# Side-chain recognition between an antibody Fv and a cyclophilin-like domain

The target is a cyclophilin-like domain-containing protein from Holdemania filiformis.

Target sequence: MRIQIESETVTILCELNDSQAAADLVVQLPLTIEVENFSTNEKTFYPPEKLDISDAQLANAEKGTLAYYSPWADVVLFYDHFGQGSQLYELGQVIDGIDEIEALSGTITITVSE

Starting Fv, with VH and VL each numbered sequentially: VH: EVQLVQSGAEVKKPGASVKVSCKASGYTFTGGNMYWVRQAPGQGLEWIGEINLYRGKANFNEKFKSRATLTVDTSTSTAYLELSSLRSEDTAVYYCARDRPFDYWGQGTLVTVSS VL: DIQMTQSPSSLSASVGDRVTITCKASQNVKYALAWFQQKPGKAPKGLIYSADTLESGVPSRFSGSGSGTDFTLTISSLQPEDFATYYCQQAYRNTITFGQGTKVEIK

Predicted structure:
Amino acid sequence: MRIQIESETVTILCELNDSQAAADLVVQLPLTIEVENFSTNEKTFYPPEKLDISDAQLANAEKGTLAYYSPWADVVLFYDHFGQGSQLYELGQVIDGIDEIEALSGTITITVSE
Amino acid sequence: EVQLVQSGAEVKKPGASVKVSCKASGYTFTGGNMYWVRQAPGQGLEWIGEINLYRGKANFNEKFKSRATLTVDTSTSTAYLELSSLRSEDTAVYYCARDRPFDYWGQGTLVTVSS
Amino acid sequence: DIQMTQSPSSLSASVGDRVTITCKASQNVKYALAWFQQKPGKAPKGLIYSADTLESGVPSRFSGSGSGTDFTLTISSLQPEDFATYYCQQAYRNTITFGQGTKVEIK
Repeated sequence: MRIQIESETVTILCELNDSQAAADLVVQLPLTIEVENFSTNEKTFYPPEKLDISDAQLANAEKGTLAYYSPWADVVLFYDHFGQGSQLYELGQVIDGIDEIEALSGTITITVSE
Repeated sequence: EVQLVQSGAEVKKPGASVKVSCKASGYTFTGGNMYWVRQAPGQGLEWIGEINLYRGKANFNEKFKSRATLTVDTSTSTAYLELSSLRSEDTAVYYCARDRPFDYWGQGTLVTVSS
Repeated sequence: DIQMTQSPSSLSASVGDRVTITCKASQNVKYALAWFQQKPGKAPKGLIYSADTLESGVPSRFSGSGSGTDFTLTISSLQPEDFATYYCQQAYRNTITFGQGTKVEIK
């Protein structure tokens, strides 16, 4: 399953894995929502409903990783290295636009991509 | 086992600076973030800031941004908080904590600012 | 800034009582809400994250509920080891703030 994340100037395409968490994100699309920068390596947004991580794998996050941090219930798009952290679960990977992640800001739209 | 061990208590005069250390063991130091929180006597918890342990980049509560410095030394697996221009209201126990949502906490460092 | 207001500021209860502590956020923080327990002279300890998810190793008598602006921590049957101060914490959108704390005293 592929999703598209867009701002006015940036388009990112992600390939999602087959976890329940990824499916739970897809069910909530389309979204128009705010993205925020976190730390020096993350773009984050908050889906309206929590994702089920019962079958999800812990992420080993690097540039282009899409993950879910269950304690804060935010989806994280990494634009630089993070590595492993407790309760950070992989949702998928960026397949196009990886170098534009850091420019993502403000209001974004998230849609299923065919 | 994950452990965060902080430096000992400090007594400082107003206007001085203090540097608190937080040494990590039992996990890879260069991943994730280190958070700093303080607690004044009889009061609640206050977030000071965070530092990415891989990049050494920091983000601060605006209240502390002009006076606080966060650094890391990966060779010793140690994070540091430095707070300058100390005032009596900076008297508190200072904690380091690791990861989101603060899974591991240091034992705390009492900093007393008195004239 | 997002303000977190806890109620009550303190309470006394007997062993076996059901205790309820509330936390109100000044704006919608979604599910980015955690609860901490702190005993005198000790660092805080995490109890609940994502508003309602119990941390590993925390007794099942602790539970959390709510989303958005109104959150509750419940202790279903208070034990002697539960006397402590409890804090809520929001971590929404690059900010971290704590409630002022609720002191629970055991009779």

All structures and binding changes here are computed, not measured in the laboratory.

## Variant 1

VH R100Y replaces an arginine that pairs with the target's Glu42 and Asp74, and VH P101L a proline against its Tyr69 and Pro71. Together they push predicted binding downward, so the starting Fv remains the working design. No reliable pose emerges; the lost charge pairing is a plausible cause.

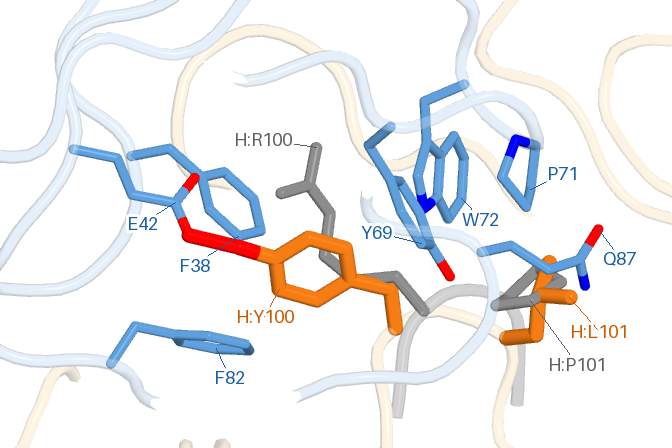
VH R100Y and P101L near target Glu42, Tyr69 and Pro71, with old side chains gray, new ones orange and target residues blue. Each close-up shows one of several predicted models, with close polar atoms joined by dashes; only those that persist from model to model count as bonds in the text.

## Variant 2

VH N52L and Y54Q alter residues grazing target Asn41 and resting on His81, respectively. VL A32E and S50Y alter contacts with target Trp72 and the Ser70–Pro71 backbone. Predicted binding weakens greatly, and the variant is dropped. Its placement is uncertain, but tyrosine may crowd the backbone, and target Asp74 may repel the glutamate.

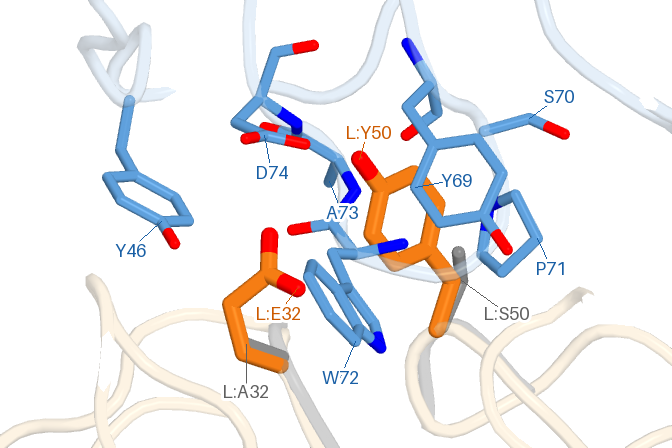
VL S50Y and A32E, laid onto the earlier pose, near target Pro71, Trp72 and Asp74.

## Variant 3

VH R55I removes a salt bridge to target Asp80, while VL Y31E and Y49R replace rings lying against target Lys50 and Pro71, respectively. The modelled interaction is far weaker, and the working design stands. Without a dependable pose, lost charge pairing and lost aromatic packing are equally plausible explanations.

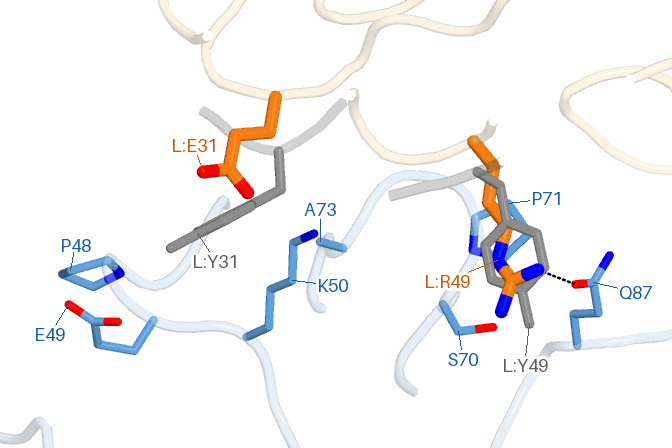
VL Y49R and Y31E near target Lys50, Pro71 and Gln87.

## Variant 4

Here VH N33E, at a residue skimming target Ser39, accompanies VL Y92R, at one packed against target Tyr46. Predicted binding is enhanced, and this becomes the working design.

VH Glu33 hydrogen-bonds to target Ser39 and meets Phe82, though it sits near the like-charged Glu42. VL Arg92 keeps the Tyr46 contact and adds a salt bridge to target Glu36. Either mutation could supply the gain.

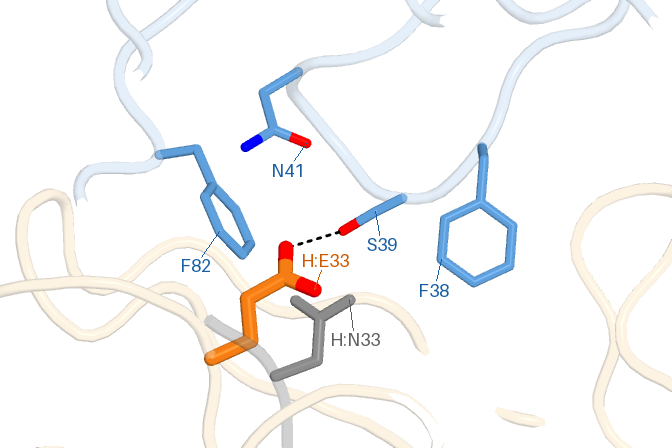
VH N33E near target Ser39, Asn41 and Phe82.

## Variant 5

VH G32K changes a glycine whose backbone bonds to that of target Phe82. VH Y54G removes the ring on target His81, and VL Y31I the ring on Lys50 and Ala73. The set drives predicted binding sharply down and is discarded. No convincing pose remains, perhaps because both VH mutations disturb the grip on one target loop.

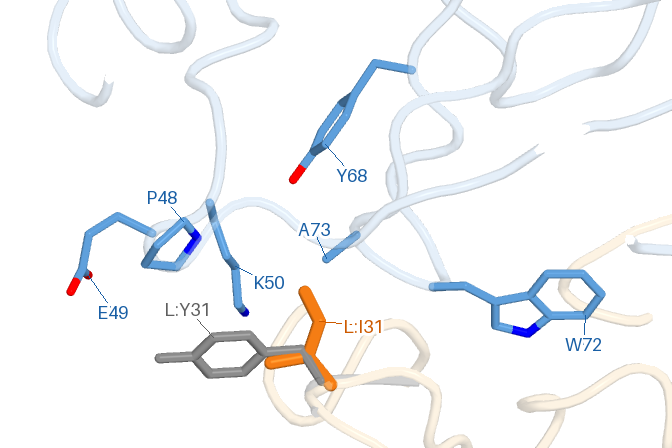
VL Y31I, laid onto the earlier pose, near target Lys50, Trp72 and Ala73.

## Variant 6

VH G32N and Y54D revisit the contacts with target Phe82 and His81, and VH Y35G removes a ring brushing Phe38 and Trp72. VL N94D alters a hydrogen-bond partner of the target's Ser39 backbone. Computation predicts much weaker binding, so none is kept. The pose is unresolved, but added carboxylates may suit this acidic surface poorly.

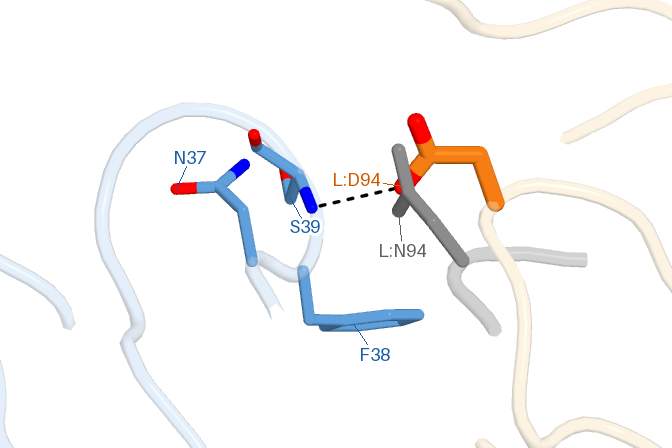
VL N94D near target Asn37, Phe38 and Ser39.

## Variant 7

VH G32A and Y54S again face target Phe82 and His81, while VL S50T adds a methyl to a serine bonded to target Lys50, Ser70 and Pro71. The predicted interaction is far weaker, and the variant is set aside. No pose is trustworthy; even small additions may crowd these backbone contacts, although the missing tyrosine could also be responsible.

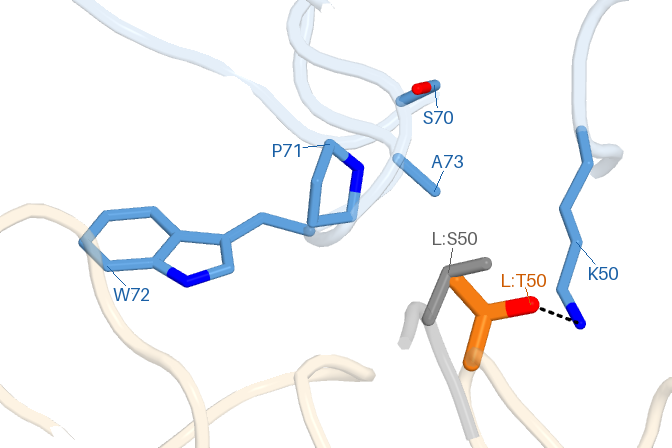
VL S50T near target Lys50, Ser70 and Pro71.

## Variant 8

Here VH G32V, opposite target Phe82, is paired with VL Y31E, opposite Lys50 and Ala73. Predicted binding is greatly diminished, and the working design stays. Again no pose is reliable. Every replacement of VH Gly32 has fared badly, suggesting a need for glycine's compactness or flexibility, though none is tested alone.

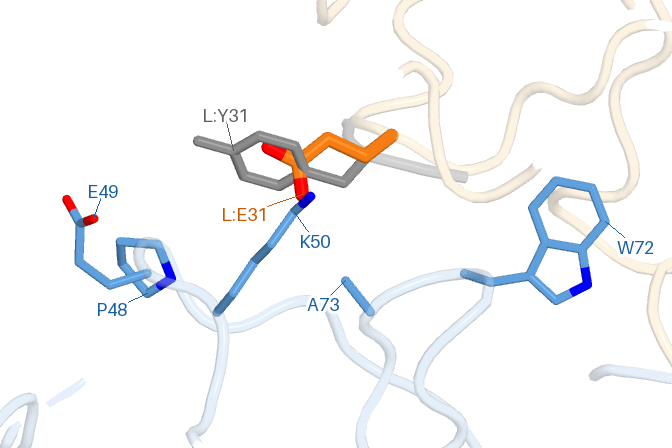
VL Y31E near target Glu49, Lys50 and Ala73.

## Variant 9

VH E33A removes contacts with target Ser39 and Phe82, and VH D99G an aspartate that only grazes Gly85 and Ser86. The pair sends predicted binding steeply downward and is not retained. The complex has no dependable pose. Besides the lost contacts, glycine might loosen CDR-H3.

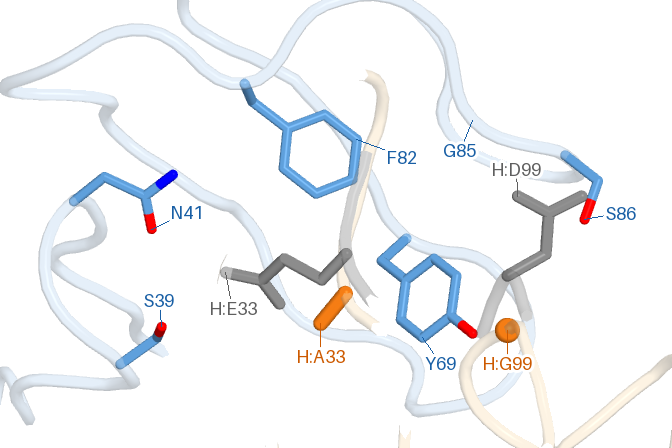
VH E33A and D99G near target Ser39, Phe82 and Ser86.

## Variant 10

VH G31D changes a residue skimming target Phe82–Gln84, VH P101L one on Pro71, and VL K30R one on Tyr46. Computation predicts much stronger binding, making this the working design.

VH Asp31 packs against target Gly83 and Gln84 and bonds to the latter's backbone. VL Arg30 adds hydrogen bonds to the target backbone at Pro47 and Ala73, while VH Leu101 still covers Pro71. These additions may outweigh hydrogen bonds lost elsewhere. Leucine's presence here also points to VH R100Y as the likelier liability in variant 1.

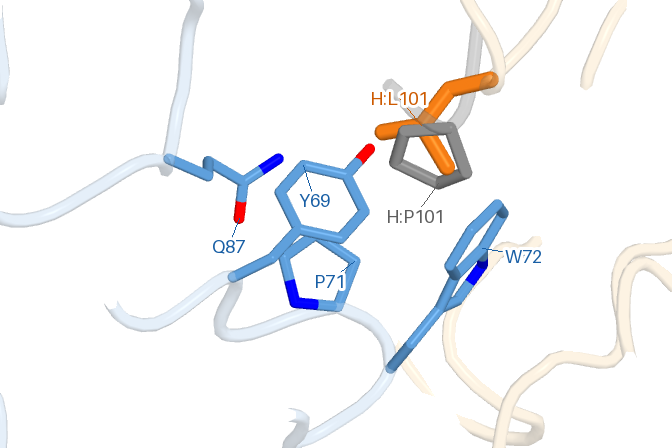
VH P101L near target Tyr69, Pro71 and Trp72.

## Variant 11

VH L101Y replaces the leucine on target Pro71, and VL N94Y the asparagine contacting Asn37, Phe38 and Ser39. The modelled interaction weakens, so neither is adopted.

VH Tyr101 reaches target Tyr69, Trp72 and Gln87, and VL Tyr94 keeps the Ser39 bond. However, VH Glu50 and VL Arg30 lose hydrogen bonds. The contacts do not clearly explain the decline.

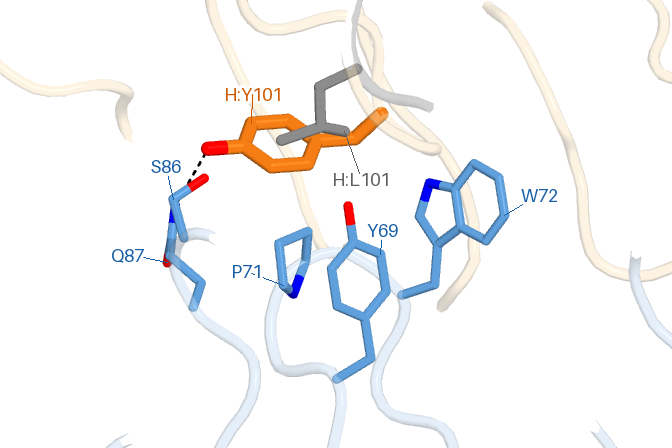
VH L101Y near target Tyr69, Pro71, Trp72 and Gln87.

## Variant 12

Here VH K57H and VL R92S replace partners of target Asp80 and Glu36, respectively. VL A32I and N94Y alter contacts with target Trp72 and Asn37–Ser39. Predicted binding is diminished, and the working design is unchanged.

VL Ile32 gains target Tyr46, but both replaced residues' salt bridges disappear and VL Tyr94 only brushes Ser39. A new bridge from VL Arg30 to target Glu36 apparently cannot compensate.

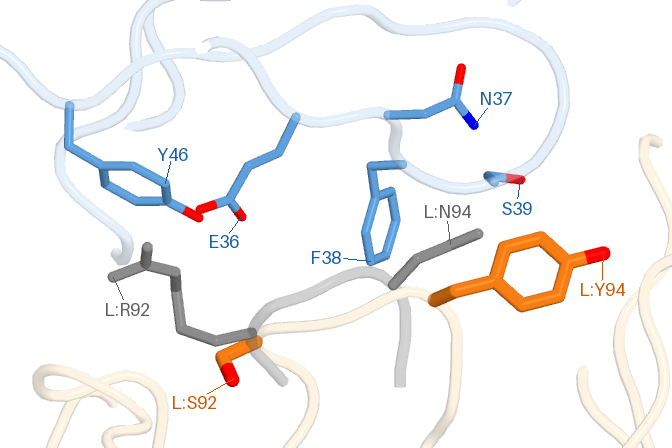
VL N94Y and R92S near target Glu36, Ser39 and Tyr46.

## Variant 13

VH R100K changes the partner of target Glu42. VL Y31I alters the contact with target Lys50 and Ala73, VL A32R that with Trp72, and VL I96Y a residue lacking steady contact. The combination lifts predicted binding and becomes the working design.

VH Lys100 preserves the Glu42 bridge. VL Arg32 pairs with target Asp74, bonds to Tyr46 and packs against Phe38 and Trp72. VL Ile31 meets target Trp72, and VL Tyr96 meets Phe38. Arginine plausibly suits this mixed acidic and aromatic patch, but its contribution is not isolated.

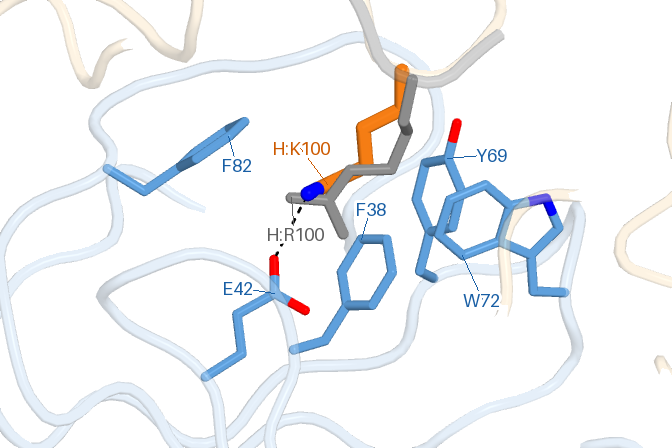
VH R100K near target Glu42, Tyr69, Trp72 and Phe82.

## Variant 14

VH D31S and N52L replace residues bonded to the target backbone at Gln84 and His81, respectively. Computation predicts weaker binding, and both are dropped.

VH Ser31 preserves the aspartate's contacts, whereas VH Leu52 rests on target Asn41 and cannot make the side-chain hydrogen bond. That loss, with the broken bridge between VH Lys57 and target Asp80, may explain the result.

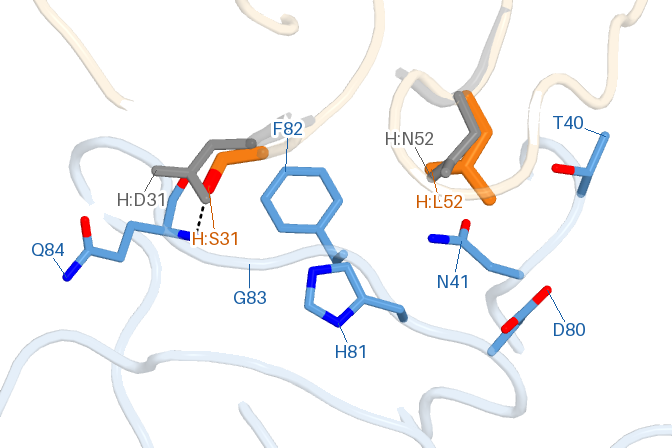
VH D31S and N52L near target Asn41, His81 and Gln84.

## Variant 15

VH K100N removes the charge facing target Glu42. VL Y49S, A91L and N94I alter contacts with target Pro71 and Gln87, Trp72, and Phe38 and Ser39, respectively. The predicted interaction is far weaker, and the variant is discarded.

VL Leu91 still meets target Trp72, but VH Asn100 only skims its neighbors, and VL Ser49 and Ile94 lose steady contact. Several anchors probably give way together.

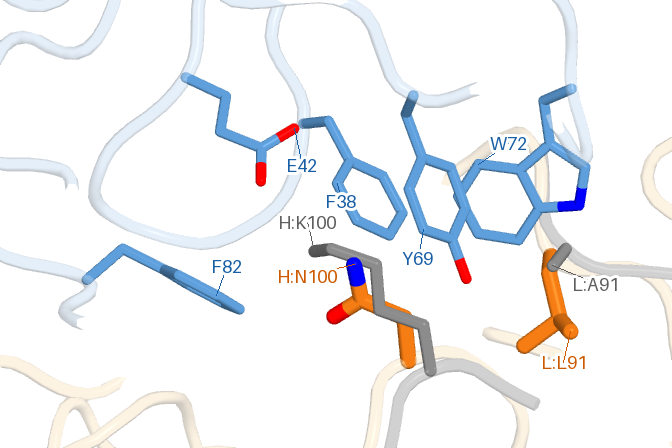
VH K100N and VL A91L near target Phe38, Glu42 and Trp72.

## What the target favors

Variant 13 is the best overall, with a confidently modelled interface and far better predicted binding than the start. It carries VH G31D, N33E, R100K and P101L, and VL K30R, Y31I, A32R, Y92R and I96Y.

Final sequence: VH: EVQLVQSGAEVKKPGASVKVSCKASGYTFTDGEMYWVRQAPGQGLEWIGEINLYRGKANFNEKFKSRATLTVDTSTSTAYLELSSLRSEDTAVYYCARDKLFDYWGQGTLVTVSS VL: DIQMTQSPSSLSASVGDRVTITCKASQNVRIRLAWFQQKPGKAPKGLIYSADTLESGVPSRFSGSGSGTDFTLTISSLQPEDFATYYCQQARRNTYTFGQGTKVEIK

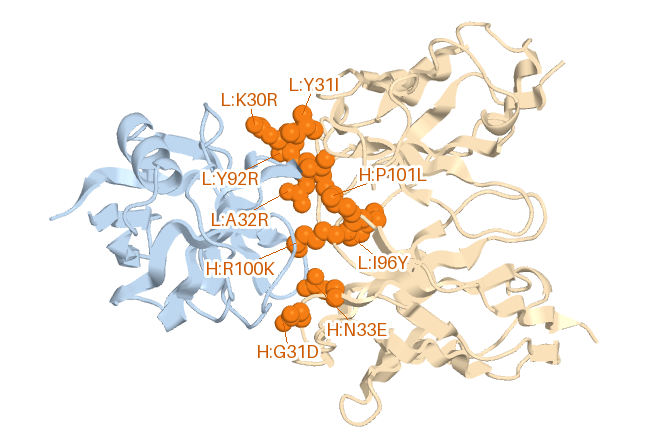
The final complex, with the target pale blue, the binder pale orange and side chains that differ from the start as orange spheres.

The predictions favor long, positive side chains opposite the target's acids: VH 100 for Glu42, VL 32 for Asp74, VL 92 and 93 for Glu36, and VH 55 and 57 for Asp80. They also favor nonpolar or aromatic cover for target Pro71, Trp72 and Phe38, supplied by VH Leu101 and VL Tyr49, Ile31 and Tyr96.

Exposed target backbone is best met by small or polar residues: VH Asp31, Gly32 and Asn52 along His81–Gln84, VL Ser50 at Pro71, and VL Asn94 at Ser39. Although every mutation is tested in combination, the predictions argue against enlarging VH Gly32 or VL Ser50, removing the VH Tyr54 ring from target His81, replacing VL Asn94, or neutralizing VH 100.